The target was the coenzyme Q-binding protein COQ10 START domain-containing protein from Pseudomonadota.

Target sequence: MLNVHKVNRSLILPYSSAEMYDLANNVEAYHEFLPWCSGSAVLERDEACAIARIDVSYKGMKSSFTTRNELNPNQQIYLSLVEGPFSALEGKWLFDSLDKVACRVSLAVEFAFSSRLIEKTMAPVFTHICGDLIDAFAGRAEQVHGERRFA

Starting binder sequence: ESLLEKLRKVPGVDPDDVQIFKEYDELVETGKYRNFSKGMRKNMRKTYREITRKYLPQYLGEVVAAQAALEAALQ

Here is the predicted structure of the unmutated complex.
């Protein structure tokens, strides 16, 4: 029986919900700052939805997956599996505004792999990648918007 | 008798290890093994050898040789 893996992270950042949402929604830029991301593209987009492909290259392992991203501007992105080595994948970004210059960013990801063999090879890598995502986006926010401090 | 059938007979064998053997054999038999990246295939071969070493060490040489032949055929 295949295991469900769960990663939940939350962080309060001195960037607005709109600023952090825009970074998370800009999938095409992921390869610029996520070291494990060897490629990223938006295959389709409309006002409510994007189809995104992420290519992973980490410690010699290469894989790709595609998600359907349901968009609630400046508040939420809900990710579901389109294609990949998973039997299930769901993710949720939440951007809770605390004031005009700060937000709480949360990421919850649940996933199960399509086989025991794939799980043995990929689960530690993917759990690590998901666990580090918020810290990576915090670093990107500093890179794009400059260093900020809470008042 | 296949290595999978021999593995199933090992007293106390971990069912997850049996399932991994089965999945690897299926990928090879169906031709789907070639669809994985070089790094993924390397890790799959390593996992299979680790299980072989744990339960069926007398067959490790045979597994190594078969895996080398499999990779050569993909090139």
């Amino acid at each position: 029986m295949l295991n469900v893996h769960k990663v939940n992270r939350s962080l309060i950042l001195p960037y607005s919900s709109a600023e952090m949402y825009d970074l998370a929604n800009n999938v095409e830029a992921y390869h610029e700052f996520l070291p494990w991301c060897s490629g990223s593209a938006v295959l389709e987009r409309d006002e409510a939805c994007a189809i995104a492909r992420i290519d992973v290259s980490y410690k010699g392992m290469k894989s790709s997956f595609t998600t359907r991203n349901e968009l609630n501007p400046n508040q939420q992105i809900y990710l579901s599996l389109v294609e990949g080595p998973f039997s299930a994948l769901e993710g949720k970004w939440l951007f809770d505004s605390l004031d005009k210059v700060a937000c709480r960013v949360s990421l919850a990801v649940e996933f199960a792999f399509s086989s025991r063999l794939i799980e043995k090879t990929m689960a530690p890598v993917f759990t690590h990648i998901c666990g580090d995502l918020i810290d990576a986006f915090a670093g990107r926010a500093e890179q794009v918007h400059g260093e900020r401090r809470f008042a | 008798e296949s290595l999978l059938e021999k593995l199933r007979k090992v007293p106390g064998v971990d069912p997850d290890d049996v399932q991994i053997f089965k999945e690897y054999d299926e990928l090879v038999e169906t031709g789907k093994y070639r669809n994985f990246s070089k790094g993924m295939r390397k890790n799959m071969r390593k996992t299979y050898r680790e299980i072989t070493r744990k339960y069926l060490p007398q067959y490790l040489g045979e597994v190594v040789a078969a895996q080398a032949a499999l990779e050569a055929a993909l090139q």

All structures and binding effects described here were computed, not measured.

## Design 1: Asp16Tyr and Gln19Trp

In the binder's second helix, Asp16 formed a salt bridge with target Arg116, and Gln19 lay against the same arginine. Carrying Asp16Tyr and Gln19Trp, the binder was predicted to interact far more weakly than the starting design, which remained the running best. No reliable binding arrangement emerged. Lost charge pairing or added bulk could have been responsible.

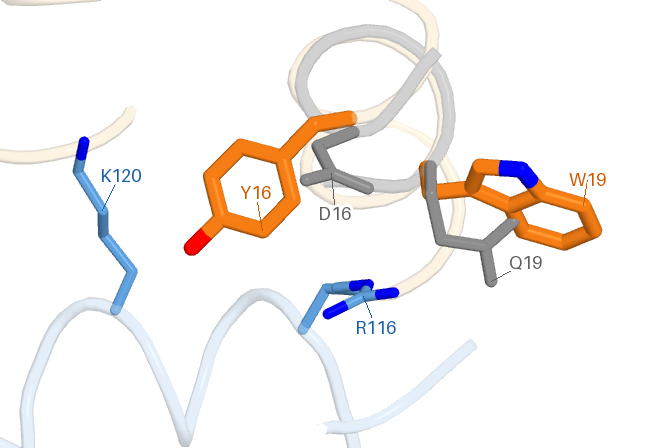
Asp16Tyr and Gln19Trp overlaid on the earlier pose, with old side chains gray, new ones orange, and target Arg116 and Lys120 blue. In every panel, a dashed line is a polar contact in that particular model; the text goes by what most predictions agree on, which may be fewer bonds.

## Design 2: Gln19Tyr

Gln19Tyr replaced the glutamine beside target Arg116 while retaining binder Asp16. The mutation was predicted to be highly detrimental to binding. The binder could not be placed with confidence, suggesting that an aromatic ring fitted poorly here even with the neighboring acid available.

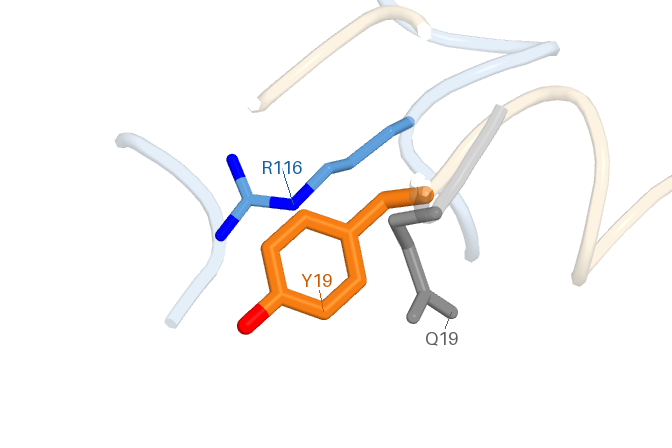
Gln19Tyr beside target Arg116.

## Design 3: Glu23Gln and Met40Arg

Glu23, in the binder's second helix, contacted target Ser115, Arg116 and Leu117 and hydrogen-bonded to the backbone of Arg116 and Leu117. Met40, in the third helix, touched target Met61 and Met122. Predicted affinity after Glu23Gln and Met40Arg was sharply reduced. No dependable complex emerged. Neutralizing a hydrogen-bond acceptor and putting a charge among methionines were both plausible causes.

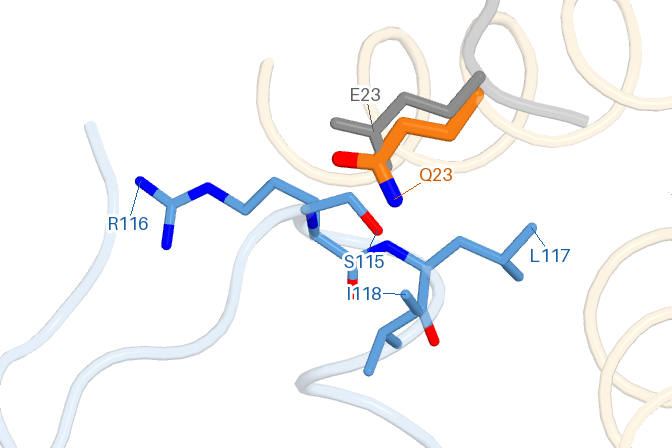
Glu23Gln overlaid on the earlier pose, with target Ser115, Arg116, Leu117 and Ile118.

## Design 4: Ser37Asp

Ser37, in a binder loop, rested against target strand residue Lys62 and hydrogen-bonded to its backbone. Where Ser37Asp was made, predicted affinity climbed, and this design became the running best. Asp37 still touched Lys62, without the hydrogen bond. Attraction between the acid and the lysine may have helped, although no salt bridge was modelled.

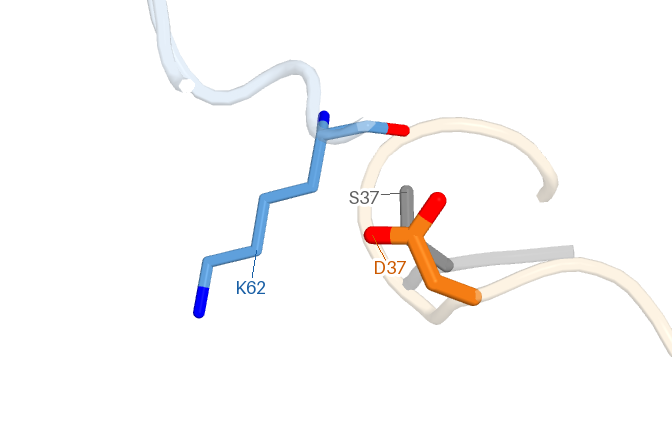
Ser37Asp beside target Lys62.

## Design 5: Met44Ala and Glu62Gly

Met44, in the binder's third helix, contacted target Leu117, whereas binder Glu62, in the fourth, had no consistent target partner. Together, Met44Ala and Glu62Gly worsened predicted binding. Ala44 still reached Leu117, but other contacts shifted: binder Met40 exchanged target Met61 for Ile118, and binder Asp37 lost target Lys62. Reduced hydrophobic volume or a helix loosened by glycine could have explained the decline.

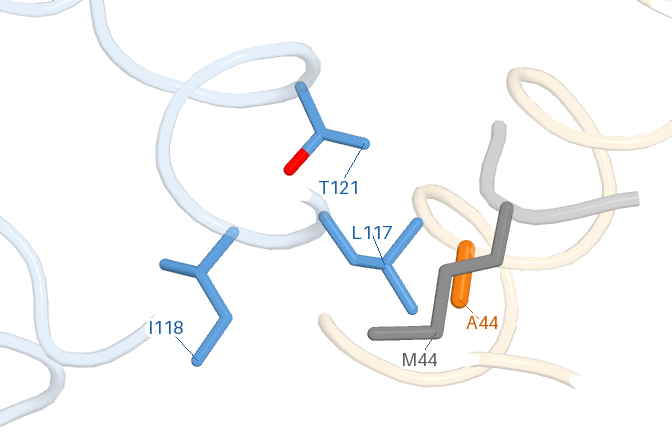
Met44Ala with target Leu117, Ile118 and Thr121.

## Design 6: Gly39Glu

Gly39, in the binder's third helix, only grazed target Gly60 and Met61. Gly39Glu was a regression from the running best in computed binding. Glu39 reached target Lys62, and binder Thr47 gained target Lys120. These added contacts did not explain the loss, but another acid near Lys62 was evidently no guarantee of improvement.

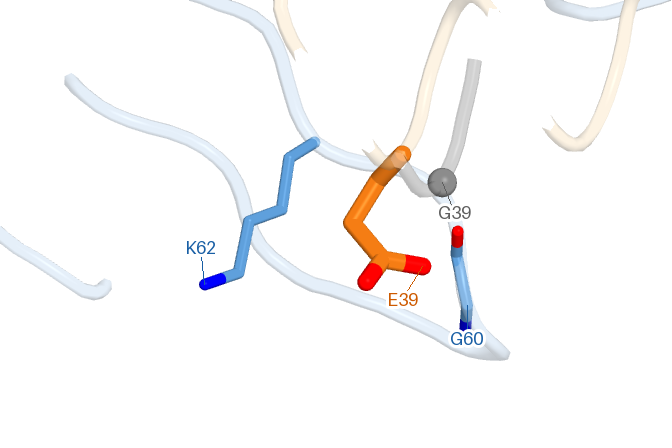
Gly39Glu with target Gly60 and Lys62.

## Design 7: Asn43His and Met44Phe

On the binder's third helix, Asn43 touched target Thr121 and Met44 touched target Leu117. With Asn43His and Met44Phe, the binder formed a stronger predicted interaction than the running best, and both mutations were carried forward alongside Asp37.

His43 spanned target Met61 and Thr121, while Phe44 stayed on Leu117. Binder Met40 gained Thr121, and binder Tyr24 lost Leu117. The rings may have filled this largely nonpolar surface better, though neither mutation could be credited alone.

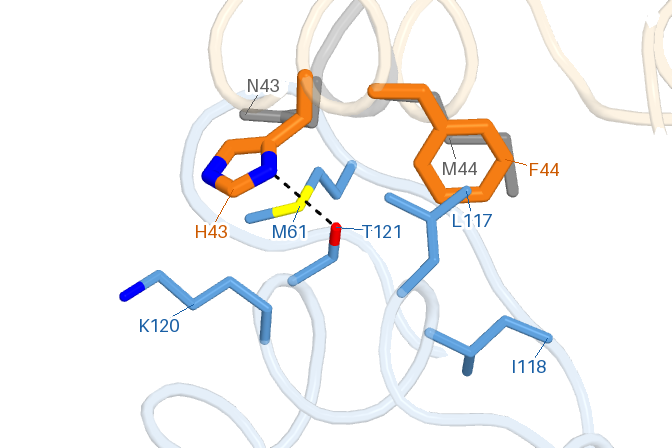
Asn43His and Met44Phe with target Met61, Leu117, Ile118, Lys120 and Thr121.

## Design 8: His43Leu and Phe44Leu

His43Leu and Phe44Leu removed the binder rings that lay against target Met61, Thr121 and Leu117. Applied together, they were predicted to be detrimental to binding. Leu43 retained only Met61, while Leu44 touched Leu117 and Thr121, and binder Thr47 gained a hydrogen bond to Thr121. Hydrophobicity alone seemed insufficient; polarity at position 43 or aromatic shape at 44 may have mattered.

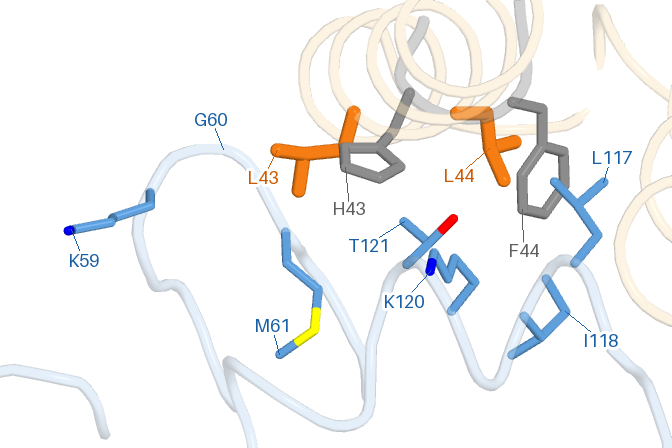
His43Leu and Phe44Leu with nearby target residues, including Met61, Leu117 and Thr121.

## Design 9: Glu23Tyr

Glu23Tyr replaced the binder acid that hydrogen-bonded to the backbone of target Arg116 and Leu117. Computed affinity after the mutation was greatly reduced. The binder had no trustworthy placement. Backbone NH groups at the start of a helix often favor a carboxylate, and a bulky, neutral tyrosine probably could not cap the target helix in that way.

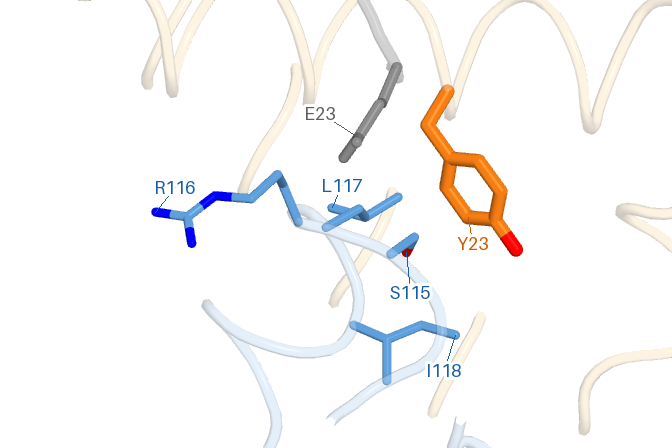
Glu23Tyr with target Ser115, Arg116, Leu117 and Ile118.

## Design 10: Asp37Pro

Binder loop residue Asp37 lay against target Lys62. Where Asp37Pro was introduced, predicted affinity fell. Pro37 made no persistent target contact, and binder Met40 lost target Thr121, although binder Tyr24 regained target Leu117. Proline removed the negative charge and restricted the backbone, either of which might have disengaged the loop.

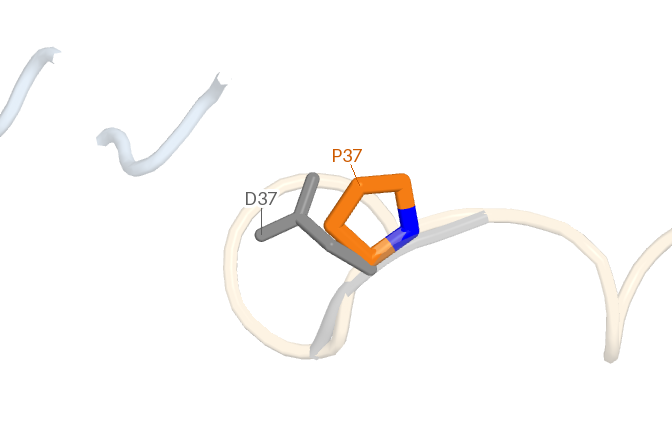
Asp37Pro, with the old binder overlaid on the new pose and no target residue near enough to be drawn.

## Design 11: Glu23Asp and Asp37Leu

Binder Glu23 engaged the target backbone at Arg116 and Leu117, while binder Asp37 touched target Lys62. The combination of Glu23Asp and Asp37Leu made predicted binding far worse. No convincing complex was obtained. Aspartate may have been too short to reach the backbone, but the simultaneous loss of charge at position 37 left the cause unresolved.

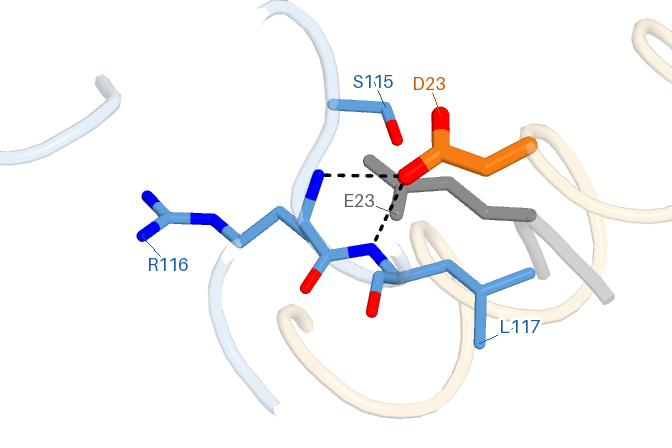
Glu23Asp with target Ser115, Arg116 and Leu117.

## Design 12: Met40Gln

Binder Met40 sat among target Met61, Thr121 and Met122. In predicted binding, Met40Gln marked a step back from the running best. Gln40 kept contact only with Met122. The two side chains are similar in length, so the polar amide was probably a poorer match for this methionine-rich patch.

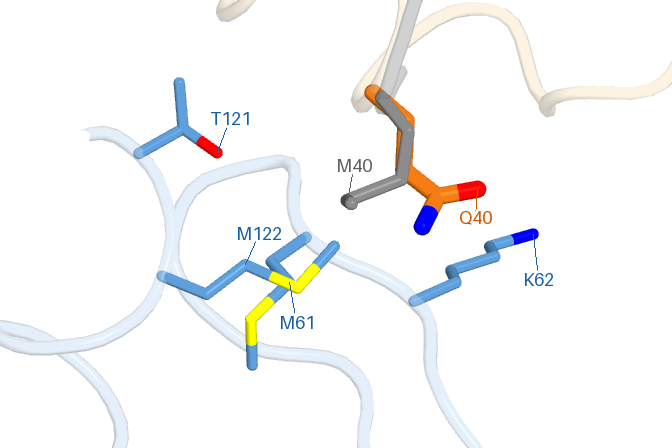
Met40Gln with target Met61, Lys62, Thr121 and Met122.

## Design 13: Met40Phe and His43Gln

Binder Met40 and His43 both contacted target Met61 and Thr121, with Met40 also reaching target Met122. Carrying Met40Phe and His43Gln, the binder formed a predicted interaction that roughly matched that of the running best, and the pair was not adopted. Each new residue kept its predecessor's partners. Both substitutions appeared tolerable, although opposing effects could have cancelled.

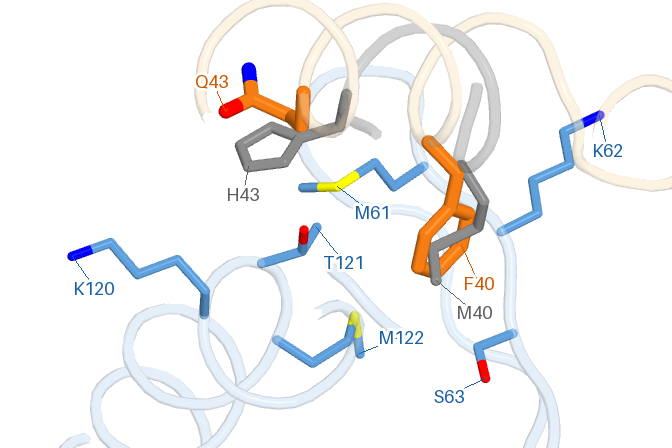
Met40Phe and His43Gln with nearby target residues, including Met61, Thr121 and Met122.

## Design 14: Glu23Lys

Glu23Lys reversed the charge of the binder residue nestled against target Ser115, Arg116 and Leu117. It was predicted to be severely detrimental to binding. The bound orientation became uncertain. Lysine's side chain could not accept the backbone hydrogen bonds and was probably also repelled by Arg116.

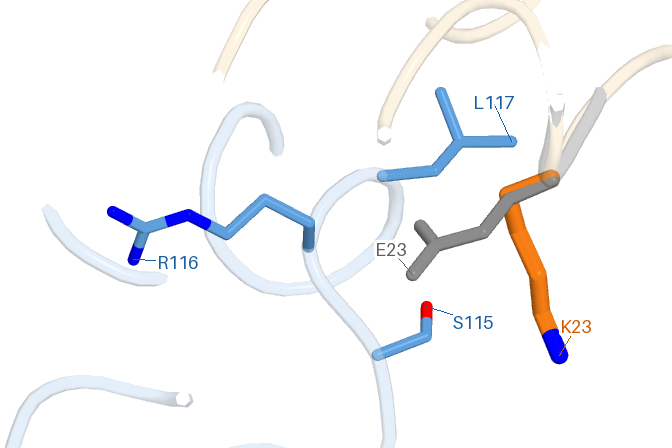
Glu23Lys overlaid on the earlier pose, with target Ser115, Arg116 and Leu117.

## Design 15: Lys42Arg and His43Gln

In the binder's third helix, Lys42 had no stable target contact, and His43 touched target Met61 and Thr121. Predicted affinity after Lys42Arg and His43Gln was improved, making this design the running best.

Arg42 merely brushed target Gly60, Gln43 kept the histidine's partners, and binder Phe44 gained Thr121. Subtle repacking may have helped, but the contacts offered little explanation. Neither mutation had been tested alone, so the gain belonged to the pair.

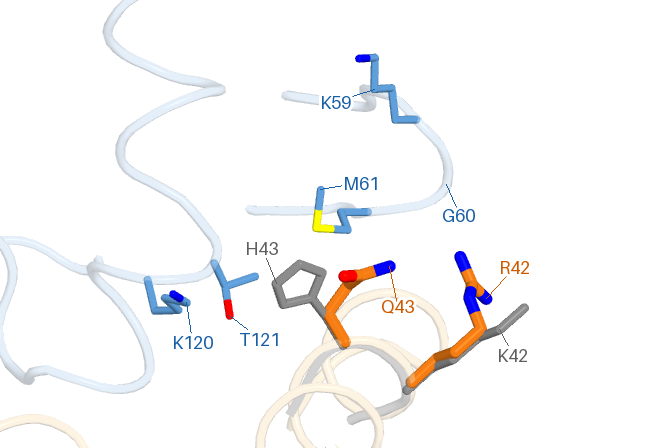
Lys42Arg and His43Gln with target Lys59, Gly60, Met61, Lys120 and Thr121.

## Design 16: Glu23Arg

Binder Glu23 now hydrogen-bonded to target Ser115 as well as to the backbone of Arg116 and Leu117. Where Glu23Arg was made, expected affinity dropped steeply. No credible binding mode remained. Arginine offered hydrogen-bond donors and positive charge at a site that apparently called for a negatively charged acceptor.

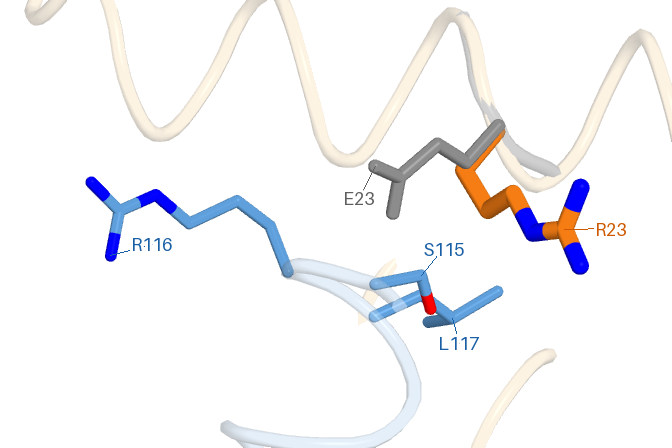
Glu23Arg overlaid on the earlier pose, with target Ser115, Arg116 and Leu117.

## Design 17: Asp37Tyr and Arg42Thr

Binder Asp37 contacted target Lys62 and, in the running best, hydrogen-bonded to its backbone, while binder Arg42 skimmed target Gly60. Together, Asp37Tyr and Arg42Thr greatly worsened predicted binding.

Tyr37 stretched across target Lys62, Ser63 and Ser64 without the hydrogen bond. Thr42 had no lasting target contact, and binder Met40 lost target Thr121. Broader contact may not have compensated for losing the acid, though the change at position 42 could also have contributed.

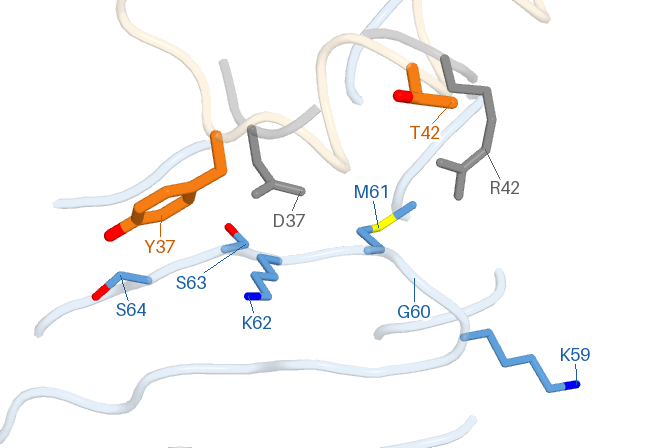
Asp37Tyr and Arg42Thr with target residues Lys59 through Ser64.

## The overall best design and the target's preferences

Design 15 was the overall best, with far better predicted binding than the starting design and a confidently modelled interface. It carried Ser37Asp, Lys42Arg, Asn43Gln and Met44Phe.

Final binder sequence: ESLLEKLRKVPGVDPDDVQIFKEYDELVETGKYRNFDKGMRRQFRKTYREITRKYLPQYLGEVVAAQAALEAALQ

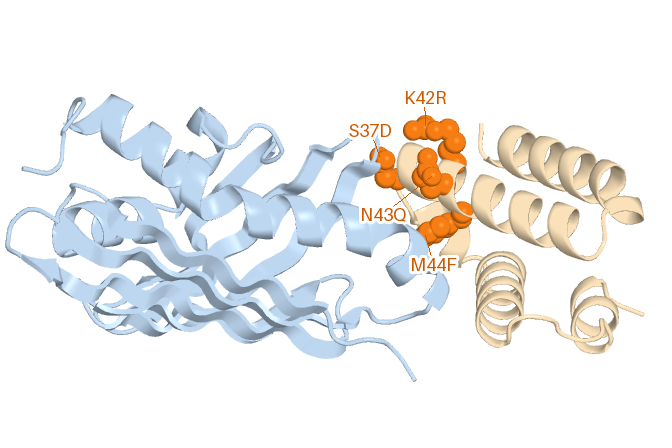
The final complex, with the target pale blue, the binder pale orange, and side chains that differ from the start shown as orange spheres.

At the start of the target helix bearing Arg116 and Leu117, the predictions favored glutamate at binder position 23, hydrogen-bonded to the backbone and to target Ser115. Every design that replaced it fared far worse, although glutamine and aspartate were tried only alongside other mutations. They also favored keeping binder Asp16 and Gln19 against target Arg116. Binder Ile20 and Phe36 supplied nonpolar contacts with target Leu117 and Ile118, respectively, but were never varied.

Across target Met61, Leu117, Thr121 and Met122, the predictions favored a hydrophobic residue at binder position 40 (methionine, or possibly phenylalanine), glutamine or histidine at 43, and phenylalanine at 44, with arginine at the peripheral position 42. Support for the choices at 42 to 44 came only from paired mutations. Beside target Lys62, aspartate at binder position 37 was the one improvement isolated by a single mutation.

The predictions argued against aromatic or positive residues at binder position 23, aromatic bulk at 19, proline at 37, glutamate in place of Gly39, and polar side chains at 40. Overall, they favored a closely fitted hydrophobic patch flanked by well-placed acids over simply touching more of the target.